A methionine on one of the target's helices sits amid valine, isoleucine and tyrosine side chains, forming a greasy patch with arginines and acidic residues nearby. The target is a rhodanese domain-containing protein from Pseudomonadota, and the binder is a 73-residue helical minibinder.

Target sequence: MSCFHRLHVELMGKSNPQVCGVSRLTAEPISIGARQAWSLMQAETSAKLIDTRSTVEYVMIGHPQGAVHIPWQDDPDWACNPRFTEDIQSLIADDEDKTDGGHSPPILLICRCGERSLEAGKRLMADGLENVYNVESGFEGPLDDKRQRSSVSGWRFDGLPWQQF

Starting binder: GESTYERLRRYKKRLTKKYGINFAASFDKIERLAEETGITDPDDFVKRYAEEVGIADPDDLEVVKSYFQSLQQ

Backbone model:
Amino acid sequence: MSCFHRLHVELMGKSNPQVCGVSRLTAEPISIGARQAWSLMQAETSAKLIDTRSTVEYVMIGHPQGAVHIPWQDDPDWACNPRFTEDIQSLIADDEDKTDGGHSPPILLICRCGERSLEAGKRLMADGLENVYNVESGFEGPLDDKRQRSSVSGWRFDGLPWQQF
Amino acid sequence: GESTYERLRRYKKRLTKKYGINFAASFDKIERLAEETGITDPDDFVKRYAEEVGIADPDDLEVVKSYFQSLQQ
């Protein structure tokens, strides 16, 4: 479901006017629930939870405990992060002795409600990374019928550990 | 230099002290106002939000533009 009411996006049609450069034929990351993602992190010490939200969201709203912040889109220009794959590869390389048998560690992507992190995950897979997951419903989750978040699904709704600055 | 994280942390603390802001409620208000007004230009939105909540100091509106833009992504 939509993170936000997309009135103007619908008026511009459904062709691919998006500027992030992700191929429509790219394999998608594996969908995973927030509780599932947390359990995987506990079971797999090499797993990386990546918060792909803007810095304002990460700092001001709060973020999952244990997440590494690597924004997909952020101030000042909101362009897709051209170093996104490289920064994640560097994170994995710094932790290389924790990777059993040379297999890629689980990479768990989370954003507000799952949409930006899905796009970010497609970029990683297009660049050759494996074992990529998208956290369904994200950190805050979708809006409910009263226009509130964290009331239907998501990391905070599930009561998982999170921090504020 | 100060990191962006440190700067935003100071910003949050300053606004909490100055206005008594509940940031969860403030961000909910940003989302509601964006939907109600249909404004898509970030600068126009910040101007409308400032009028709505009575904040005159542009330095106190820094994150409003950023949060609004995060909703458009």
């Amino acid at each position: 479901m939509s993170c936000f009411h997309r009135l103007h996006v619908e008026l511009m049609g459904k062709s691919n006017p998006q500027v992030c450069g992700v191929s429509r034929l790219t394999a998608e990351p594996i969908s995973i629930g927030a509780r599932q993602a947390w359990s995987l992190m506990q079971a797999e010490t090499s797993a990386k939870l990546i918060d792909t939200r803007s810095t304002v969201e990460y700092v001001m709203i709060g973020h999952p405990q244990g997440a590494v912040h690597i924004p997909w889109q952020d101030d000042p220009d909101w362009a897709c992060n051209p170093r996104f794959t490289e920064d994640i590869q560097s994170l994995i390389a710094d932790d290389e002795d924790k990777t059993d048998g040379g297999h890629s560690p689980p990479i768990l992507l989370i954003c507000r409600c799952g949409e930006r992190s899905l796009e970010a995950g497609k970029r990683l897979m297009a660049d050759g990374l494996e074992n990529v997951y998208n956290v369904e419903s994200g950190f805050e989750g979708p809006l409910d019928d009263k226009r509130q978040r964290s009331s239907v699904s998501g990391w905070r709704f599930d009561g998982l550990p999170w921090q504020q600055f | 230099g100060e990191s962006t994280y440190e700067r935003l942390r100071r910003y949050k603390k300053r606004l909490t002290k100055k206005y008594g802001i509940n940031f969860a409620a403030s961000f909910d208000k940003i989302e509601r106002l964006a939907e109600e007004t249909g404004i898509t230009d970030p600068d126009d939105f910040v101007k409308r939000y400032a009028e709505e909540v009575g904040i005159a100091d542009p330095d106190d509106l820094e994150v409003v533009k950023s949060y609004f833009q995060s909703l458009q992504q």

All structures here are computed, and each effect comes from a model's rating of the predicted interface, with nothing measured. Every swap is in the binder and is made on the best design so far.

Ser66Met, in helix 4, is predicted to diminish binding. The serine touches the target's Val56 and hydrogen-bonds to its Asp75, while methionine merely rests against Asp75. A small hydroxyl probably suits that carboxylate better than a long nonpolar chain.

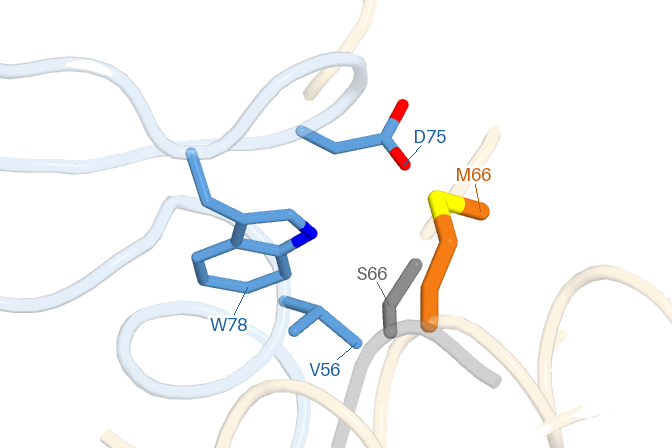
Ser66Met near target Val56, Asp75 and Trp78, with the old side chain gray, the new one orange and target residues blue. Throughout, dashed lines are the polar contacts of just the one model drawn; the text goes by what most predictions agree on, which may be fewer bonds.

With Lys12Val, Gln69Asn and Leu71Ala, predicted affinity falls sharply, and the model cannot place the binder reliably. Lys12, in helix 1, normally hydrogen-bonds to the backbone of target Met60 and Phe165, which valine's side chain cannot do. In helix 4, the residues meeting target Trp78 and Phe4 are shortened too, so the blame is unclear.

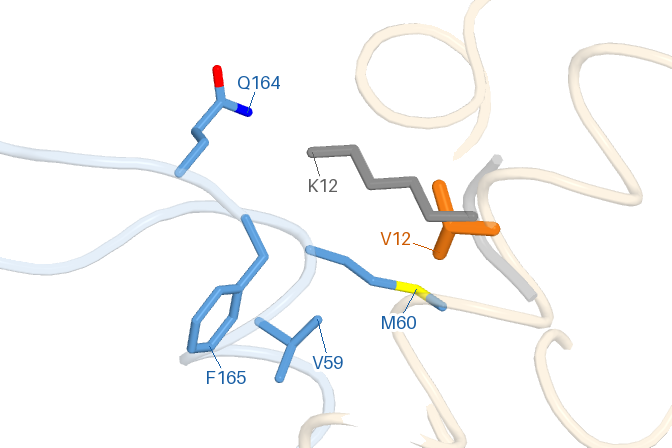
Lys12Val beside target Val59, Met60 and Phe165.

The mutant carrying Thr4Ser, Arg9Tyr and Leu71Tyr ranks much lower. In helix 1, Ser4 only grazes target Thr55, perhaps for want of threonine's methyl, while Tyr9 keeps the contact with target Phe165. Tyr71 leaves the target's Phe4 and just brushes its Arg112. Binder Lys12 also loses its bond to the target's Met60 backbone.

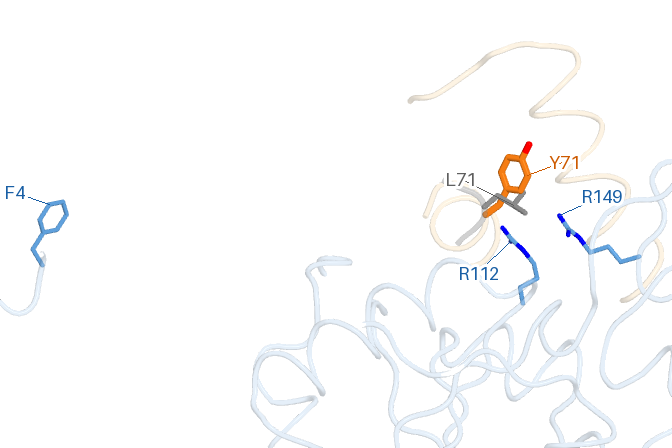
Leu71Tyr with target Phe4, Arg112 and Arg149.

Leu8Val, Phe27Tyr and Glu35Tyr together are predicted to be deleterious. The shorter Val8 trades target Thr55 for Met60, and binder Tyr5 loses its hydrogen bond to target His69. In helix 2, Tyr27 still lies on target Met60 and Ile61, while Tyr35 touches target Arg147 without the salt bridge. Helix 1 may be seated less well, though no swap is isolated.

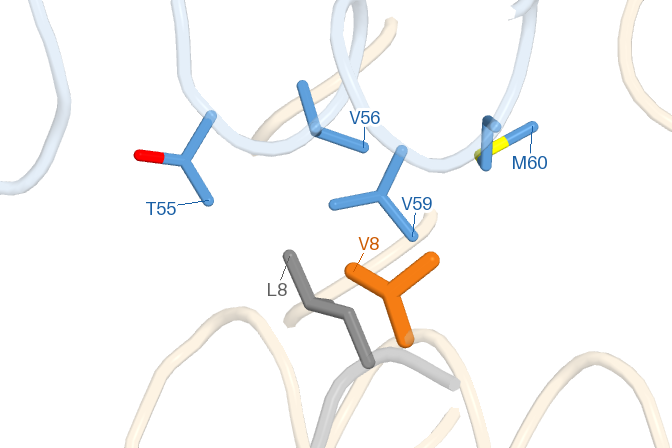
Leu8Val among target Thr55, Val56, Val59 and Met60.

Predicted affinity decreases steeply with Arg9Trp, Arg32Glu and Gln69Trp. Trp9 stays on target Phe165, and position 32, in helix 2, hardly reaches target Arg147 with either charge. Trp69 lies against target Leu11 and Trp78 but gives up glutamine's hydrogen bond to the latter, which extra bulk may not repay.

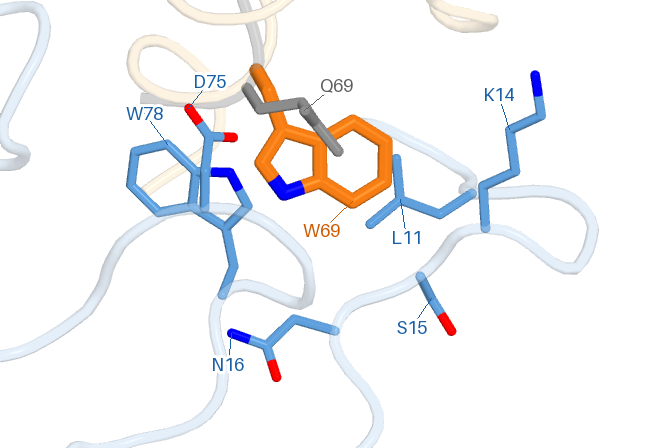
Gln69Trp near target Leu11, Asp75 and Trp78.

Combining Arg9Met, Ala24Asn and Tyr67Leu gives a mutant that ranks lower. Met9 retains target Phe165, and Asn24, in helix 2, adds a hydrogen bond to target Gln164. In helix 4, Leu67 meets target Val56 instead of Glu57 and Ile61. Binder Tyr5, Tyr11 and Val63 each lose some packing, but the cause cannot be assigned to one swap.

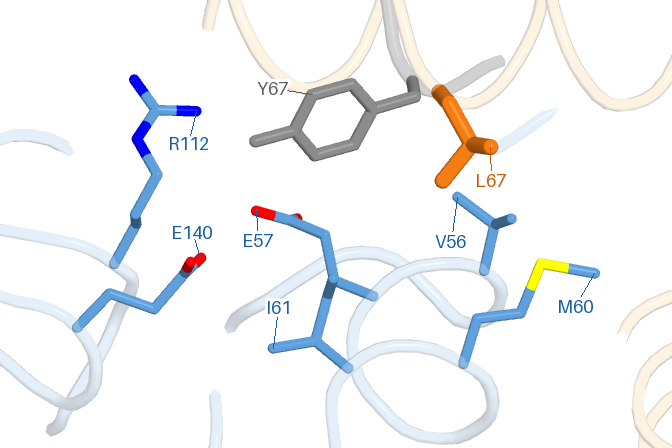
Tyr67Leu with target Val56, Glu57 and Ile61.

Lys12Phe, Glu31Arg and Leu71Val are predicted to diminish binding greatly, and no dependable complex emerges. Phenylalanine lacks lysine's amine for bonding to the target backbone. Arg31, in helix 2, puts a positive charge where glutamate paired with target Arg149. Either could hurt, as could the shorter side chain at 71.

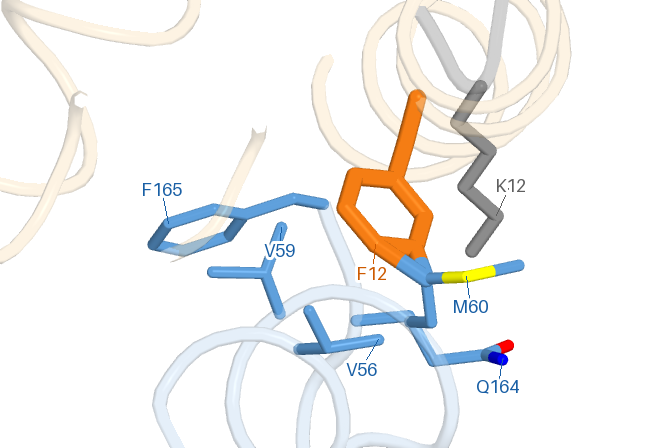
Lys12Phe beside target Met60, Gln164 and Phe165.

Thr40Ser, Ser66Asn and Gln69Tyr are jointly predicted to be strongly deleterious. Position 40 is in a loop with no lasting target contact. Asn66 and Tyr69 let go of target Val56, Asp75 and Trp78, and the binder shifts, with Phe27 leaving target Met60 for Arg149. The original polar pair plausibly helps hold helix 4 in place.

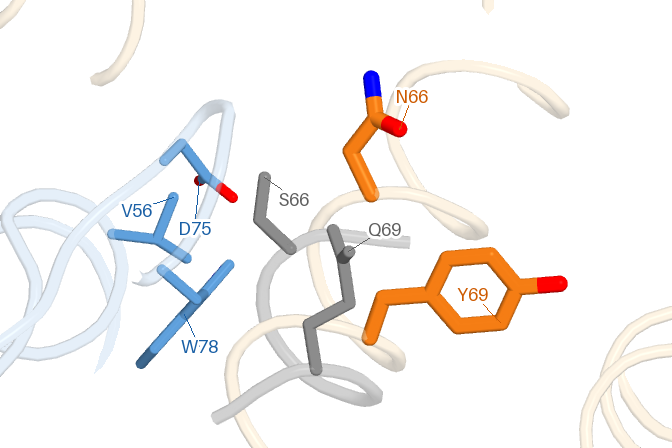
Ser66Asn and Gln69Tyr facing target Val56, Asp75 and Trp78.

Gln73Lys, at the binder's C-terminus, is predicted to be neutral. Lysine still lies along target Trp78 and Arg116 but drops the hydrogen bond to the target's own Gln73, and binder Leu71 parts from target Phe4. Neither contact seems essential.

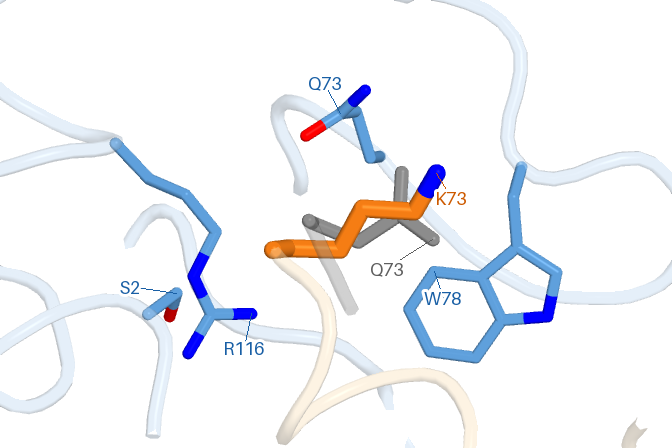
Binder Gln73Lys with target Gln73, Trp78 and Arg116.

For Tyr67Trp, predicted affinity falls. The larger ring keeps target Glu57 and Ile61 and extends to Val56 and Met60, but binder Phe27 comes off both Met60 and Ile61. Tryptophan appears to crowd its neighbor out of the hydrophobic patch, so touching more of the target need not help.

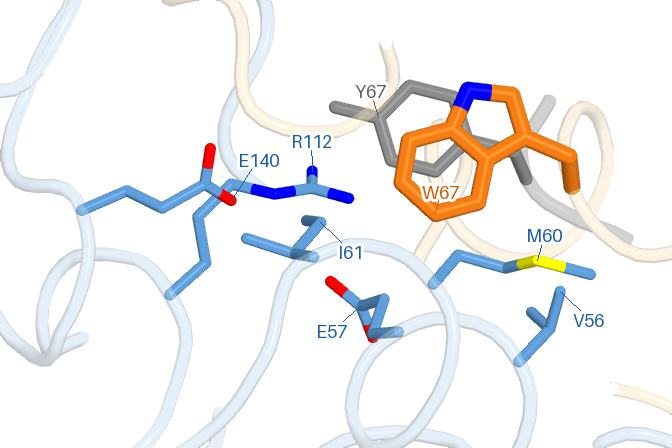
Tyr67Trp over target Val56, Glu57, Met60 and Ile61.

The Leu8Lys, Tyr67Lys and Gln73Glu mutant ranks far lower, with no trustworthy binding geometry. Leu8 had nestled among target Thr55, Val56 and Val59, and Tyr67 against Glu57 and Ile61. Burying lysines on this largely nonpolar surface is a likely cost, though the terminal glutamate's share is unknown.

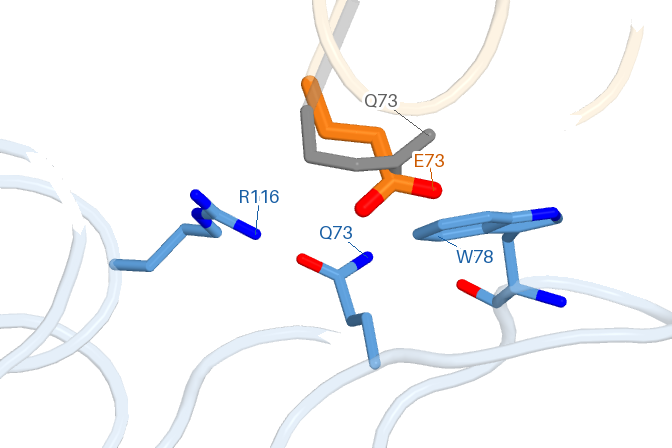
Gln73Glu, overlaid on the earlier design's pose, near target Gln73, Trp78 and Arg116.

Ala24Ser, Arg32Gln and Asp60Phe together are predicted to boost binding, and this becomes the best design so far. Where alanine made no stable contact, Ser24 hydrogen-bonds to target Arg112 and Glu140. Gln32 settles against target Arg147, perhaps more easily without a like charge, while Phe60, in helix 4, stays clear of the target. The binder repositions, bringing Leu8 onto target Met60 and Lys12 to the backbone of target Val59. The credit belongs to the set.

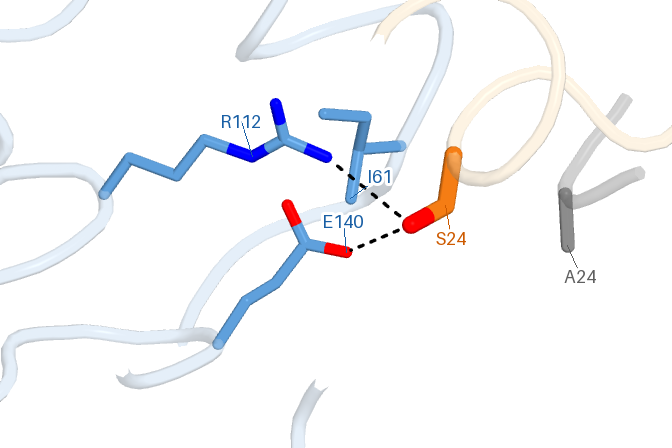
Ala24Ser with target Ile61, Arg112 and Glu140.

Predicted affinity increases when Tyr67Leu is made alone on this background, and the swap is carried forward. In the shifted pose, tyrosine touches target His5 and Glu57 and hydrogen-bonds to Arg112, whereas leucine packs against Val56. Binder Phe27 now reaches target Arg112, Ser24 exchanges its bonds for one to target Arg156, and Lys12 gains a bond to the target's Phe165 backbone. The smaller residue may let its neighbors fit better. The same swap belonged to a lower-ranked mutant earlier, so background or accompanying swaps evidently matter.

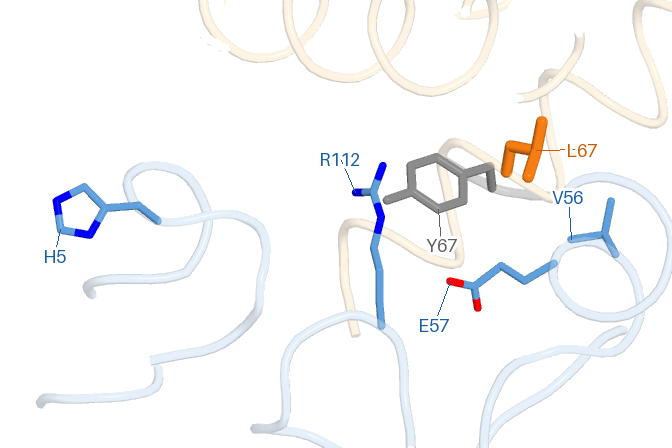
Tyr67Leu among target His5, Val56, Glu57 and Arg112.

Glu31Leu is predicted to be deleterious. The glutamate forms salt bridges with target Arg112 and Arg149 and touches Leu143, while leucine turns to target Phe4 and Leu7. Binder Asp28 picks up Arg149, but Lys12 loses its bond to the target's Phe165 backbone. Nonpolar contact seems a poor substitute for an acid between arginines.

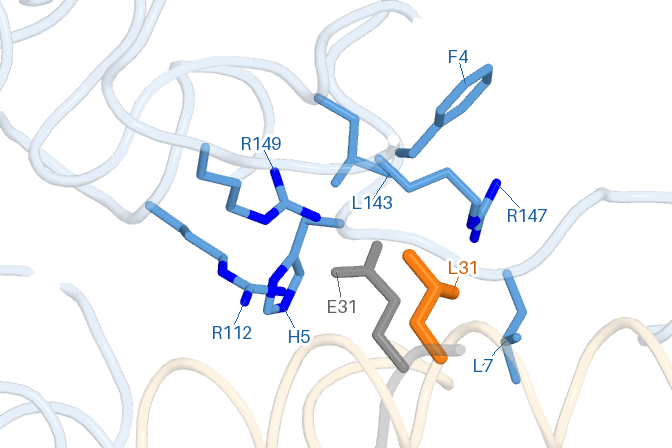
Glu31Leu with target Phe4, Leu7, Arg112 and Arg149.

With Tyr5Leu, Gln32Phe and Glu35Lys, predicted affinity holds roughly steady, and the swaps are not kept. Leu5, in helix 1, retains target Tyr58 but loses Thr55 and the hydrogen bond to His69. Phe32 stays on target Arg147, while Lys35 forfeits the salt bridge to it. These positions look tolerant, although opposing effects could cancel.

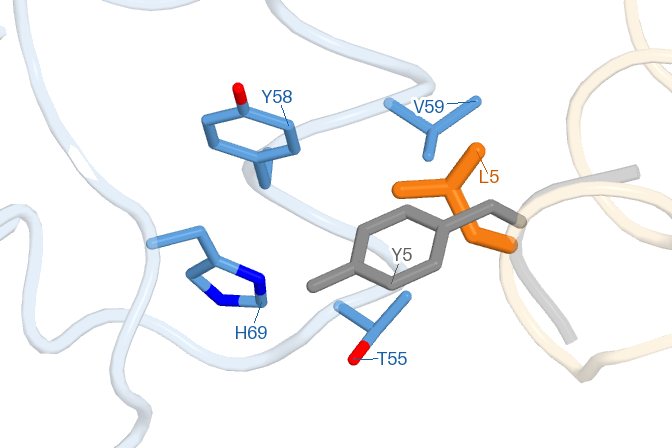
Tyr5Leu near target Thr55, Tyr58 and His69.

Tyr5Phe, Lys12Glu and Ser70Lys rank much lower as a set, leaving the binder's placement uncertain. Phe5 lacks the hydroxyl for target His69, and Glu12 offers a negative charge to backbone groups that had bonded with an amine. Lys70, in helix 4, needs far more room than the serine that bonded to target Ser54 beside Glu57 and Trp78. Since the His69 bond was just lost without evident harm, the other two swaps are likelier causes.

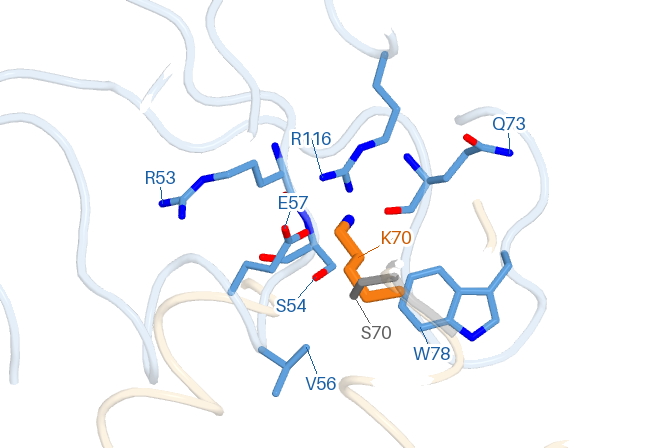
Ser70Lys, overlaid on the earlier design's pose, with target Ser54, Glu57 and Trp78.

Glu35Phe leaves predicted binding about unchanged and is not adopted. The ring lies against target Arg147 in place of the salt bridge, and binder Leu67 gains contact with target Ile61. Either that bridge adds little or packing on the arginine compensates.

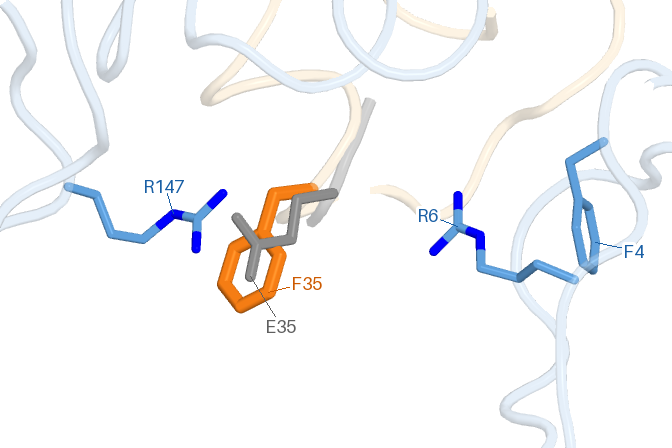
Glu35Phe with target Phe4, Arg6 and Arg147.

The best design overall carries Ala24Ser, Arg32Gln, Asp60Phe and Tyr67Leu. It ranks far higher than the start, with a confidently predicted interface.

Final binder: GESTYERLRRYKKRLTKKYGINFSASFDKIEQLAEETGITDPDDFVKRYAEEVGIADPDFLEVVKSLFQSLQQ

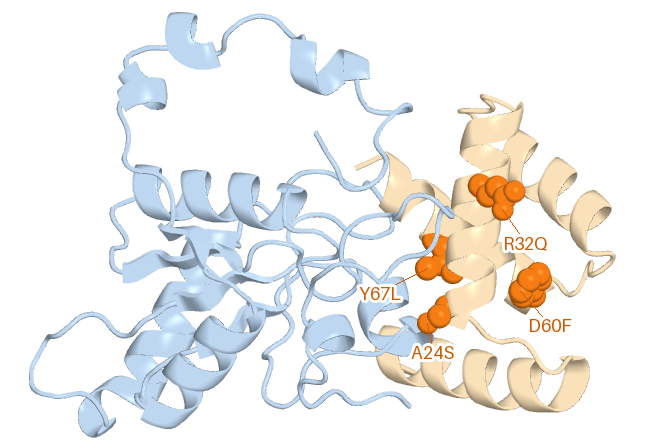
The final complex, with the target pale blue, the binder pale orange and side chains that differ from the start as orange spheres.

The predictions favor a binder that covers the target's Val56, Val59, Met60 and Ile61 with well-fitted nonpolar side chains, here Leu8, Phe23, Phe27, Val63 and Leu67. At position 67, leucine is preferred to tyrosine in the final pose, and tryptophan appears too bulky in the starting one.

Around that patch, they favor an acid at binder position 31 for target Arg112 and Arg149, and a small hydroxyl at 66 for target Asp75. Lys12 for the target's exposed backbone, Gln69 for its Trp78 and Ser70 for its Ser54 also look worth keeping, though they were only changed alongside other residues. Ser24 and Gln32, facing target Arg156 and Arg147, likewise have support only as part of a set.

Binder positions 35 and 73, and possibly 5, leave room for variation. The things to avoid are charge on the hydrophobic patch, bulk that displaces a neighbor, and large nonpolar replacements for the polar residues at 31 and 66.